A minibinder against protein-glutamate methylesterase

A helical glycine, one of an adjacent pair, marked this site on the protein-glutamate methylesterase from Pseudomonadota. Having no side chain, it left room against its helix, with strand and loop residues making up much of the surrounding surface. A 66-residue minibinder was varied against the site one substitution at a time, each made on the best design so far, called the incumbent. The structures and the changes in binding described here were all predicted, and none was measured.

Target sequence: MTRPAAIVLGCSAGGPEALKTVLGGLDQHLSQAVLVCCHTGSETVELLCELLARASRLPVIEAAEREAVRGGTVQVAPAGYHLLVEGDLHFTLSTDPRVNLARPSIDVLFASAAAAWRHALVGVVLSGANADGAGGLRELRRLGGCAIVQSPDSALASAMPQAALDRAGADHCVPLDAIAPLLNQLCLP

Starting binder: METSKEALRKILLEAIKDEDDPDVKSFAIFLGRYALRRRRDPELLRRFSEAAKGNSLEEILEAVER

Co-folded model of the target and the binder:
């Protein structure tokens, strides 16, 4: 079985706390790139990155235009732009129209990352109040990626994980506190 | 090898199954534009992007099929 090269995570309402739990449990020796799209009401993700960095043993930075994807690092989608993973594993920030009324959209991150990594990608949908991520997770699975969905009953806002299950299904549907152990199991040698 | 038109056709036909959902439409348009960009097909990308303005997915498919 191929060890993943990257993890993508998507969330909205209840997302920052869910991300703290997941990132806080990730092993410091993970070599995988970790990419995050979290819907926020803020004009920047600076406070989110500070919050996650306190919980994470991996470095947490905001993703930037033309920046390379970094293994062993958490890179967070900026507010106001779609975050795309290009085939050369550099980022593009796009002001294309909102998808699922969102920019950044989880669907956009997941679909572009799935095209880049195919079977070497793990996608994780966490707590959220809308259906963004469901189409992208379905596309991720179609391209050979592994899908993890936070069980809706463990989510502060269950609409997003439920929509993901309904449209994409999942390879794993587990409570929030089981997600980081599962990611470590899939990703560590 | 899959052509740009074949890739776009697959995306649009799948999305048409749920065309009444505006989220499905917006995602399909994104997927189509992204697929054509990766394939470096700027002419079809331009035609697709123009056709996507205000048209149904079926109308978009007809416009890019010729």
């Amino acid at each position: 079985m191929t060890r993943p090269a990257a993890i993508v995570l998507g969330c909205s309402a209840g997302g920052p706390e869910a991300l703290k739990t997941v990132l806080g449990g990730l092993d410091q020796h993970l070599s995988q790139a970790v990419l995050v799209c979290c819907h926020t009401g803020s004009e920047t993700v600076e406070l989110l990155c500070e919050l996650l960095a306190r919980a994470s043993r991996l470095p947490v930075i905001e993703a930037a235009e033309r920046e390379a994807v970094r293994g062993g690092t958490v890179q967070v989608a900026p507010a106001g732009y779609h975050l795309l993973v290009e085939g050369d594993l550099h980022f593009t920030l796009s002001t294309d129209p909102r998808v699922n009324l969102a920019r950044p959209s989880i669907d956009v991150l997941f679909a572009s990352a799935a095209a880049a990594w195919r079977h070497a990608l793990v996608g994780v949908v966490l707590s959220g109040a809308n259906a963004d991520g469901a189409g992208g997770l379905r596309e991720l699975r179609r391209l050979g990626g592994c899908a993890i969905v936070q069980s809706p009953d463990s989510a502060l806002a269950s609409a997003m994980p439920q929509a993901a299950l309904d449209r994409a299904g999942a390879d794993h549907c587990v409570p929030l506190d089981a997600i980081a152990p599962l990611l470590n199991q899939l990703c560590l040698p | 090898m899959e052509t740009s038109k074949e890739a776009l056709r697959k995306i649009l036909l799948e999305a048409i199954k749920d065309e009444d959902d505006p989220d499905v439409k917006s995602f399909a348009i994104f997927l189509g534009r992204y697929a054509l960009r990766r394939r470096r097909d700027p002419e079809l990308l331009r035609r697709f992007s123009e056709a996507a303005k205000g048209n149904s997915l079926e109308e978009i498919l007809e416009a890019v099929e010729r």

The first design carried F27->D in the binder's second helix, where the phenylalanine had rested against the target's glycine pair, G135 and G136, along with D107 and A111. The predicted effect was strongly negative. No reliable pose emerged, probably because a broad nonpolar ring had given way to a small charged group close to the target's own acidic D107.

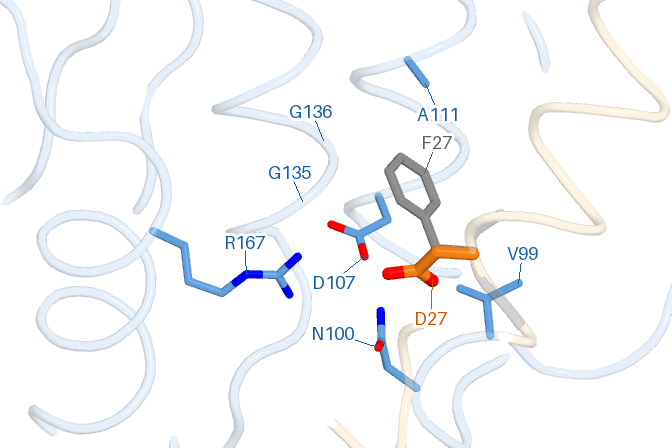
F27->D laid onto the earlier pose near target D107, A111, G135 and G136, with the old side chain gray, the new one orange and target residues blue. Throughout, dashed lines are the polar contacts of just the one model drawn; the text goes by what most predictions agree on, which may be fewer bonds.

V24->Y replaced a valine in the same helix that only grazed target R167. The predicted effect was neutral, and the starting design remained the incumbent. The tyrosine hydrogen-bonded to target R138 and binder D21 settled against R167, but these extra contacts brought no evident benefit.

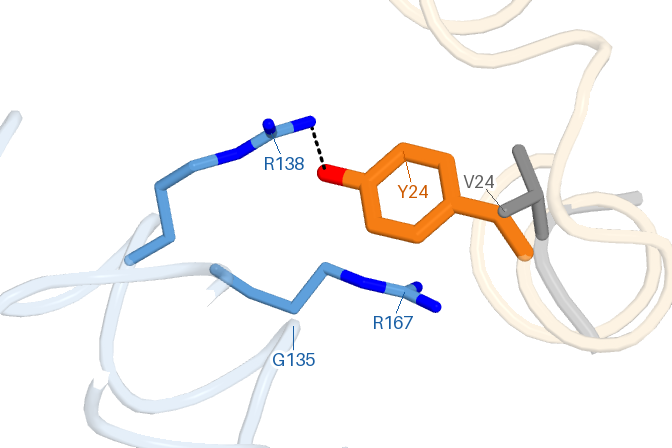
V24->Y with target G135, R138 and R167.

F27->Y added a hydroxyl to the ring that lay on target D107, A111 and the glycines. Here the predicted effect was negative. The binder could not be placed with confidence, which suggested that the patch had no good place for a polar tip on the ring.

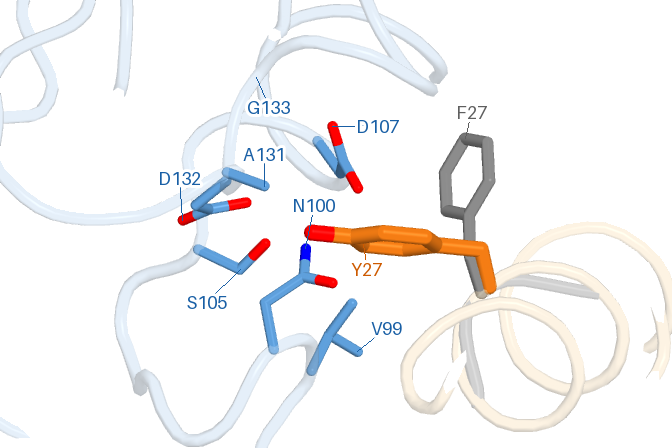
F27->Y laid onto the earlier pose, with target V99, N100, S105, D107 and A131.

F27->L put a branched aliphatic side chain in place of that same ring over the glycine pair. Its predicted effect was negative, and the pose was again uncertain. Hydrophobicity alone seemed insufficient, perhaps because leucine lacks the reach and flat face of phenylalanine.

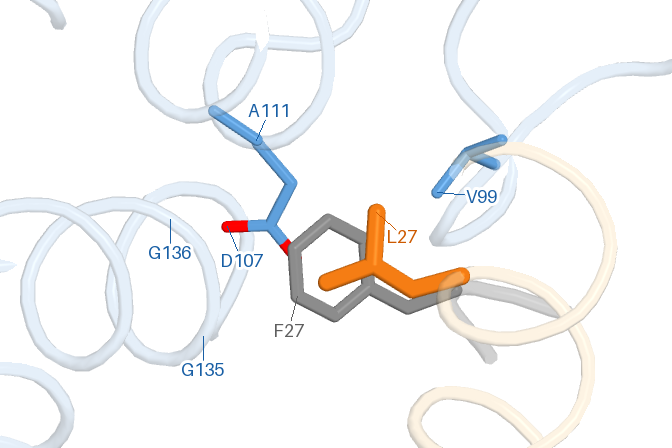
F27->L with target V99, D107, A111, G135 and G136.

With F27->K, a flexible, positively charged chain replaced the ring beside target D107 and A111. The predicted effect was negative by a large margin. No dependable pose was found, and any attraction to D107 was presumably outweighed by the lost packing and the cost of burying a charge.

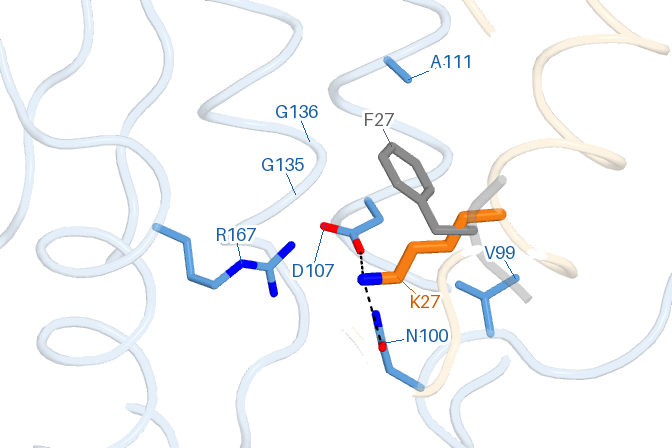
F27->K among target V99, D107, A111, G135 and G136.

F27->S exchanged the ring covering the target's glycines for a small polar group. This had a negative predicted effect and left the binder's placement unresolved. Serine probably left the space unfilled. Both charged replacements had fared worse than the three uncharged ones, as would be expected at a buried position.

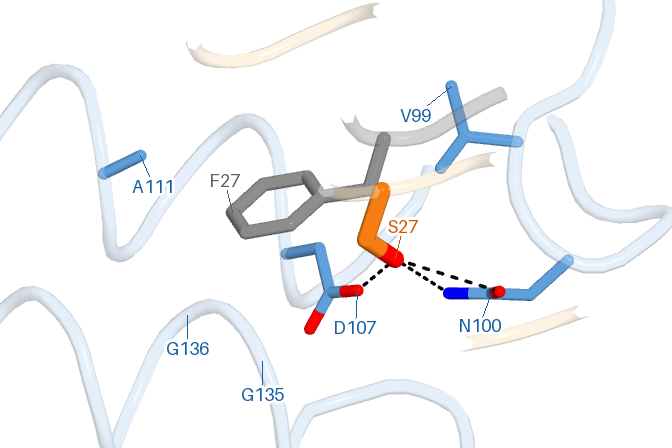
F27->S with target D107, A111, G135 and G136.

F30->I, one helical turn along and still on the starting design, altered a phenylalanine that touched target L84 and V108. The predicted effect came out neutral, and the substitution was not kept. The isoleucine made no lasting contact and the binder shifted. Its E14 left target R138 for a salt bridge with R118 and a contact with L143, and its D18 met target R142. Binder D23 lost target N100, and binder Y34 lost its hydrogen bond to target V85. The new contacts may have offset the losses.

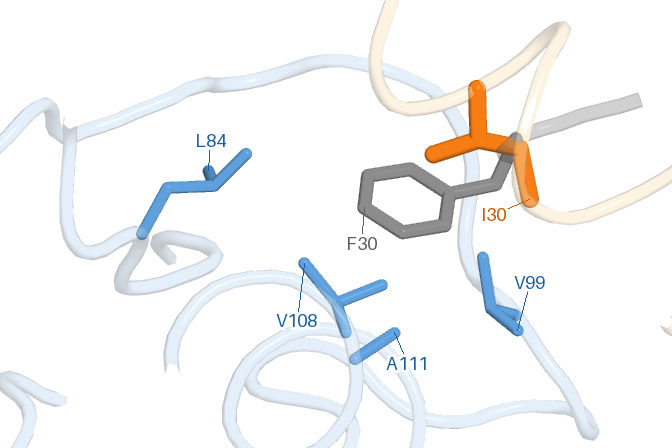
F30->I with target L84, V99, V108 and A111.

Y34->F removed the hydroxyl from a second-helix tyrosine that lay against target L84 and S112 and hydrogen-bonded to the backbone of V85. The predicted effect was strongly positive, and this design became the incumbent. The ring kept L84 and S112 and also reached target A115. The hydrogen bond may not have repaid the cost of taking the hydroxyl out of water, and without it the ring could apparently settle more fully on a largely nonpolar surface.

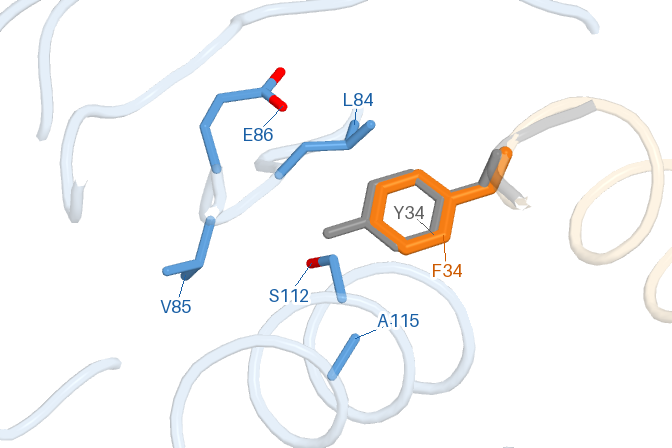
Y34->F with target L84, V85, S112 and A115.

E14->I, made with F34 in place, changed a first-helix glutamate that formed a salt bridge with target R138. A large negative effect was predicted. The isoleucine still touched R138 but could not pair with its charge, a likely cause of the decline. Elsewhere, binder R33 lost its salt bridge to target D96, while binder R38 gained a hydrogen bond to the backbone of target V85 and a contact with E86.

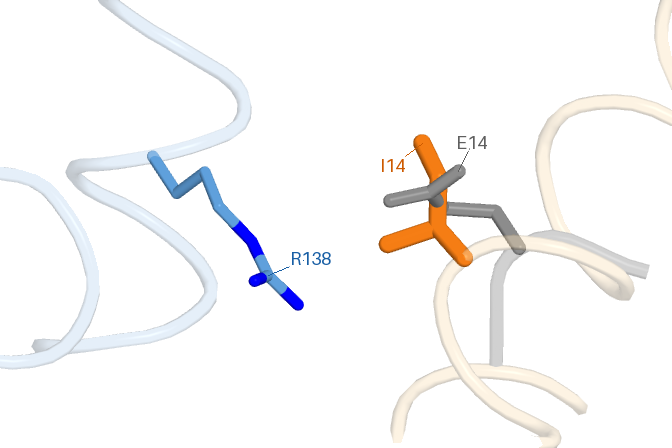
E14->I beside target R138.

D23->G removed a side chain that leaned on target N100 from the loop ahead of the binder's second helix. The predicted effect was positive, so G23 joined F34 in the incumbent. The glycine hardly reached N100, and its own contacts did not explain the gain. It may have relieved crowding or allowed a backbone turn that seated the helix better.

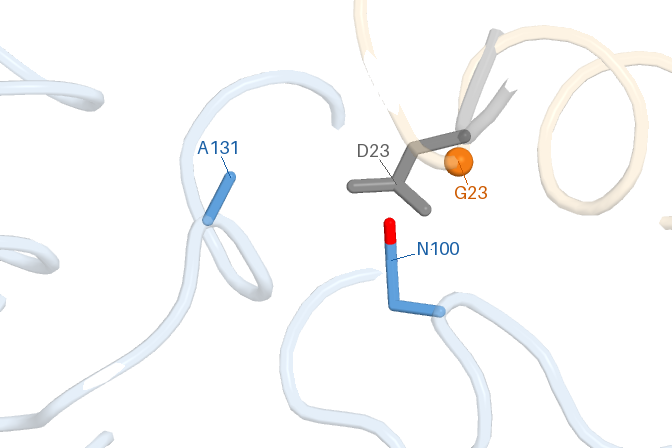
D23->G with target N100 and A131.

S56->T added a methyl group to a binder loop residue with no consistent contact with the target. The predicted effect was negligible, and the incumbent stood. The threonine likewise stayed clear of the target, which probably explained the indifference.

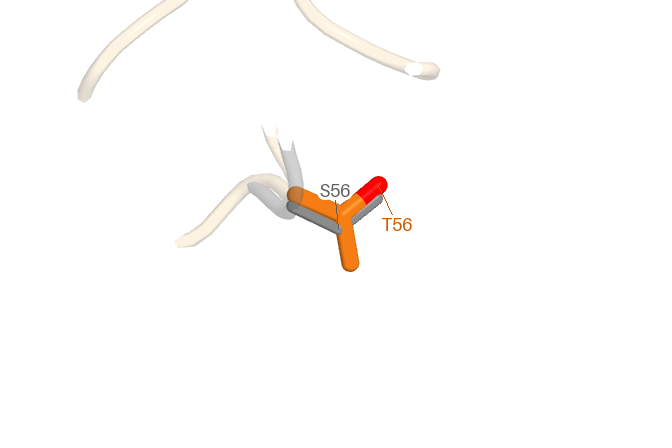
S56->T, with no target residue near enough to be drawn.

G23->E placed a long acidic side chain where the glycine just brushed target N100. The predicted effect proved strongly negative. The glutamate lay against N100, but binder S26 lost its hydrogen bond to that residue's backbone and binder F27 lost touch with target V99. A side chain here appeared to prop the binder away from this target loop.

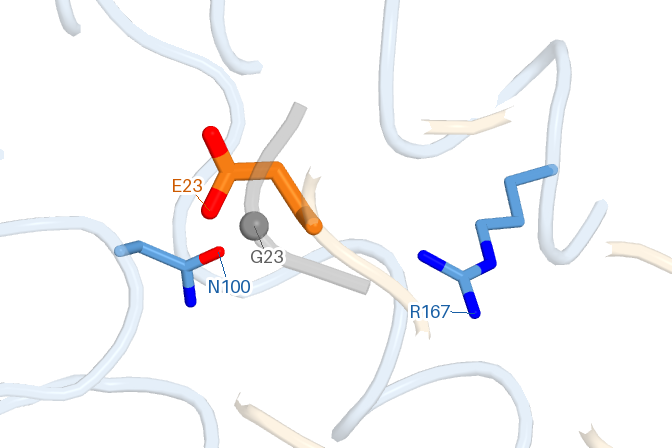
G23->E with target N100 and R167.

R38->E reversed the charge of a second-helix arginine in glancing contact with target V85, E86, G87 and A115. Its predicted effect was negative. Only a faint contact with A115 remained, and repulsion from the acidic E86 was a plausible reason, since charges interact even without close packing.

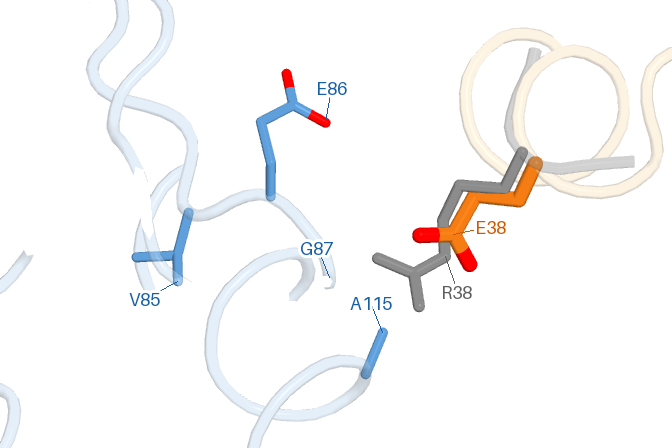
R38->E with target V85, E86, G87 and A115.

G23->Y set an aromatic ring at the loop glycine that skimmed target N100. The outcome was a strongly negative predicted effect. The tyrosine touched target N100, A131 and D132 and hydrogen-bonded to the A131 backbone, so the contacts alone did not account for it. With aspartate, glutamate and tyrosine all behind glycine, small size or backbone freedom seemed to matter more here than added contact.

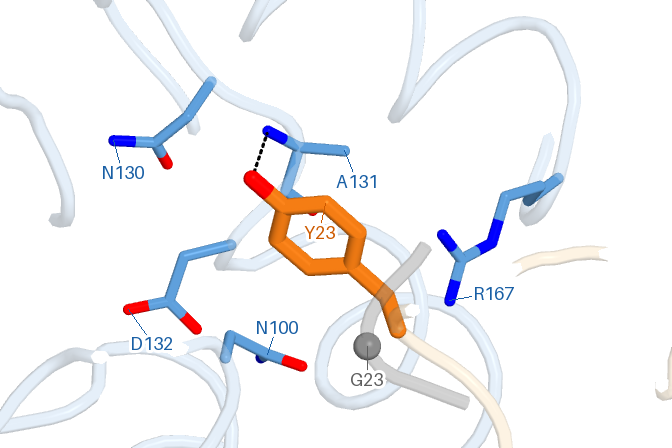
G23->Y with target N100, A131 and D132.

S26->M replaced the second-helix serine that hydrogen-bonded to the backbone of target N100. The predicted effect was large and negative. Methionine reached target P97 instead, and that nonpolar contact was apparently a poor exchange for a short, directional bond to the loop.

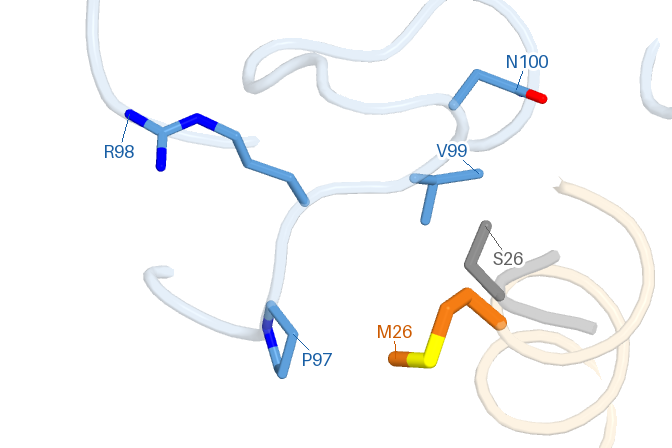
S26->M with target P97, R98, V99 and N100.

F30->I was tried again, now alongside G23 and F34, with the old ring still on target L84 and V108. This time the predicted effect was strongly negative. The isoleucine held only V108 and the binder moved, separating its S26 from target N100, its L31 from target E139 and its F34 from target S112. No compensating contacts appeared, which may be why a substitution tolerated in the starting design was costly in this one.

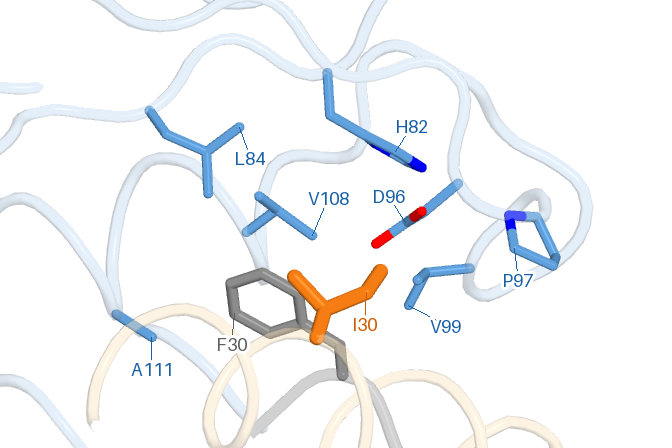
F30->I with target H82, L84, V99, V108 and A111.

R33->G removed a second-helix arginine that formed a salt bridge with target D96. The predicted effect was neutral, leaving the incumbent in place. The glycine made no stable contact, and the salt bridges from binder D21 to target R167 and from binder R37 to target E86 also disappeared. These pairs may have contributed little, as is common for charges exposed to water.

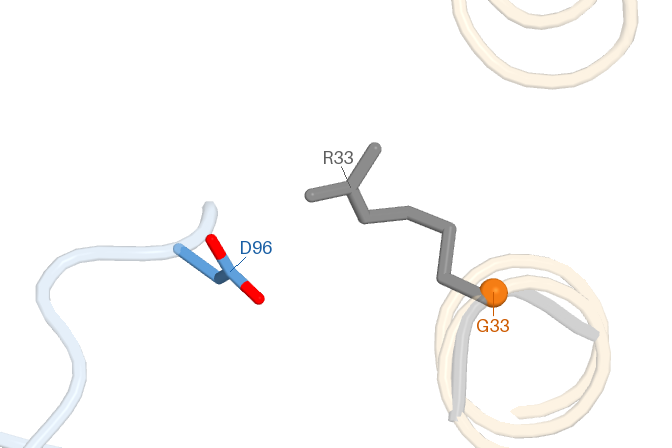
R33->G beside target D96.

The best design overall was D23->G/Y34->F. Relative to the start its predicted effect was strongly positive, and its interface was modelled with confidence.

Final binder: METSKEALRKILLEAIKDEDDPGVKSFAIFLGRFALRRRRDPELLRRFSEAAKGNSLEEILEAVER

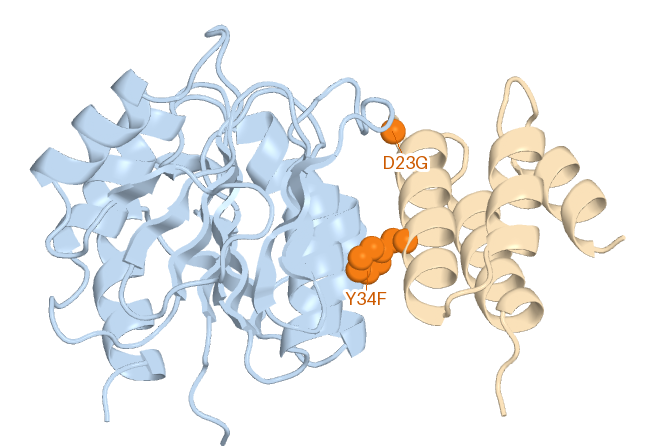
The final complex, with the target pale blue, the binder pale orange and the substituted positions 23 and 34 as orange spheres.

For this target, the predictions favored a stripe of phenylalanines along the binder's second helix: F27 over target V99, D107, A111 and the glycine pair, F30 on L84 and V108, and F34 on L84, S112 and A115. Every replacement tried at 27 fared worse, charged ones most of all. A hydroxyl on the ring was unfavorable at both 27 and 34, as was isoleucine at 30 in the improved binder. Near target N100, the predictions preferred glycine at binder position 23 and a hydrogen-bonding serine at 26 over the larger side chains tried.

Around this core they favored glutamate over isoleucine at binder position 14, although in the final model it was binder D18 that paired with target R138. They also favored arginine over glutamate at binder position 38, near target E86. The substitutions tried at 24, 33 and 56 made little difference. The changes predicted to be worth avoiding were those that disturbed the aromatic stripe, added bulk beside the target's N100 loop or brought an acid close to its E86, and new contacts alone were no assurance of better predicted binding.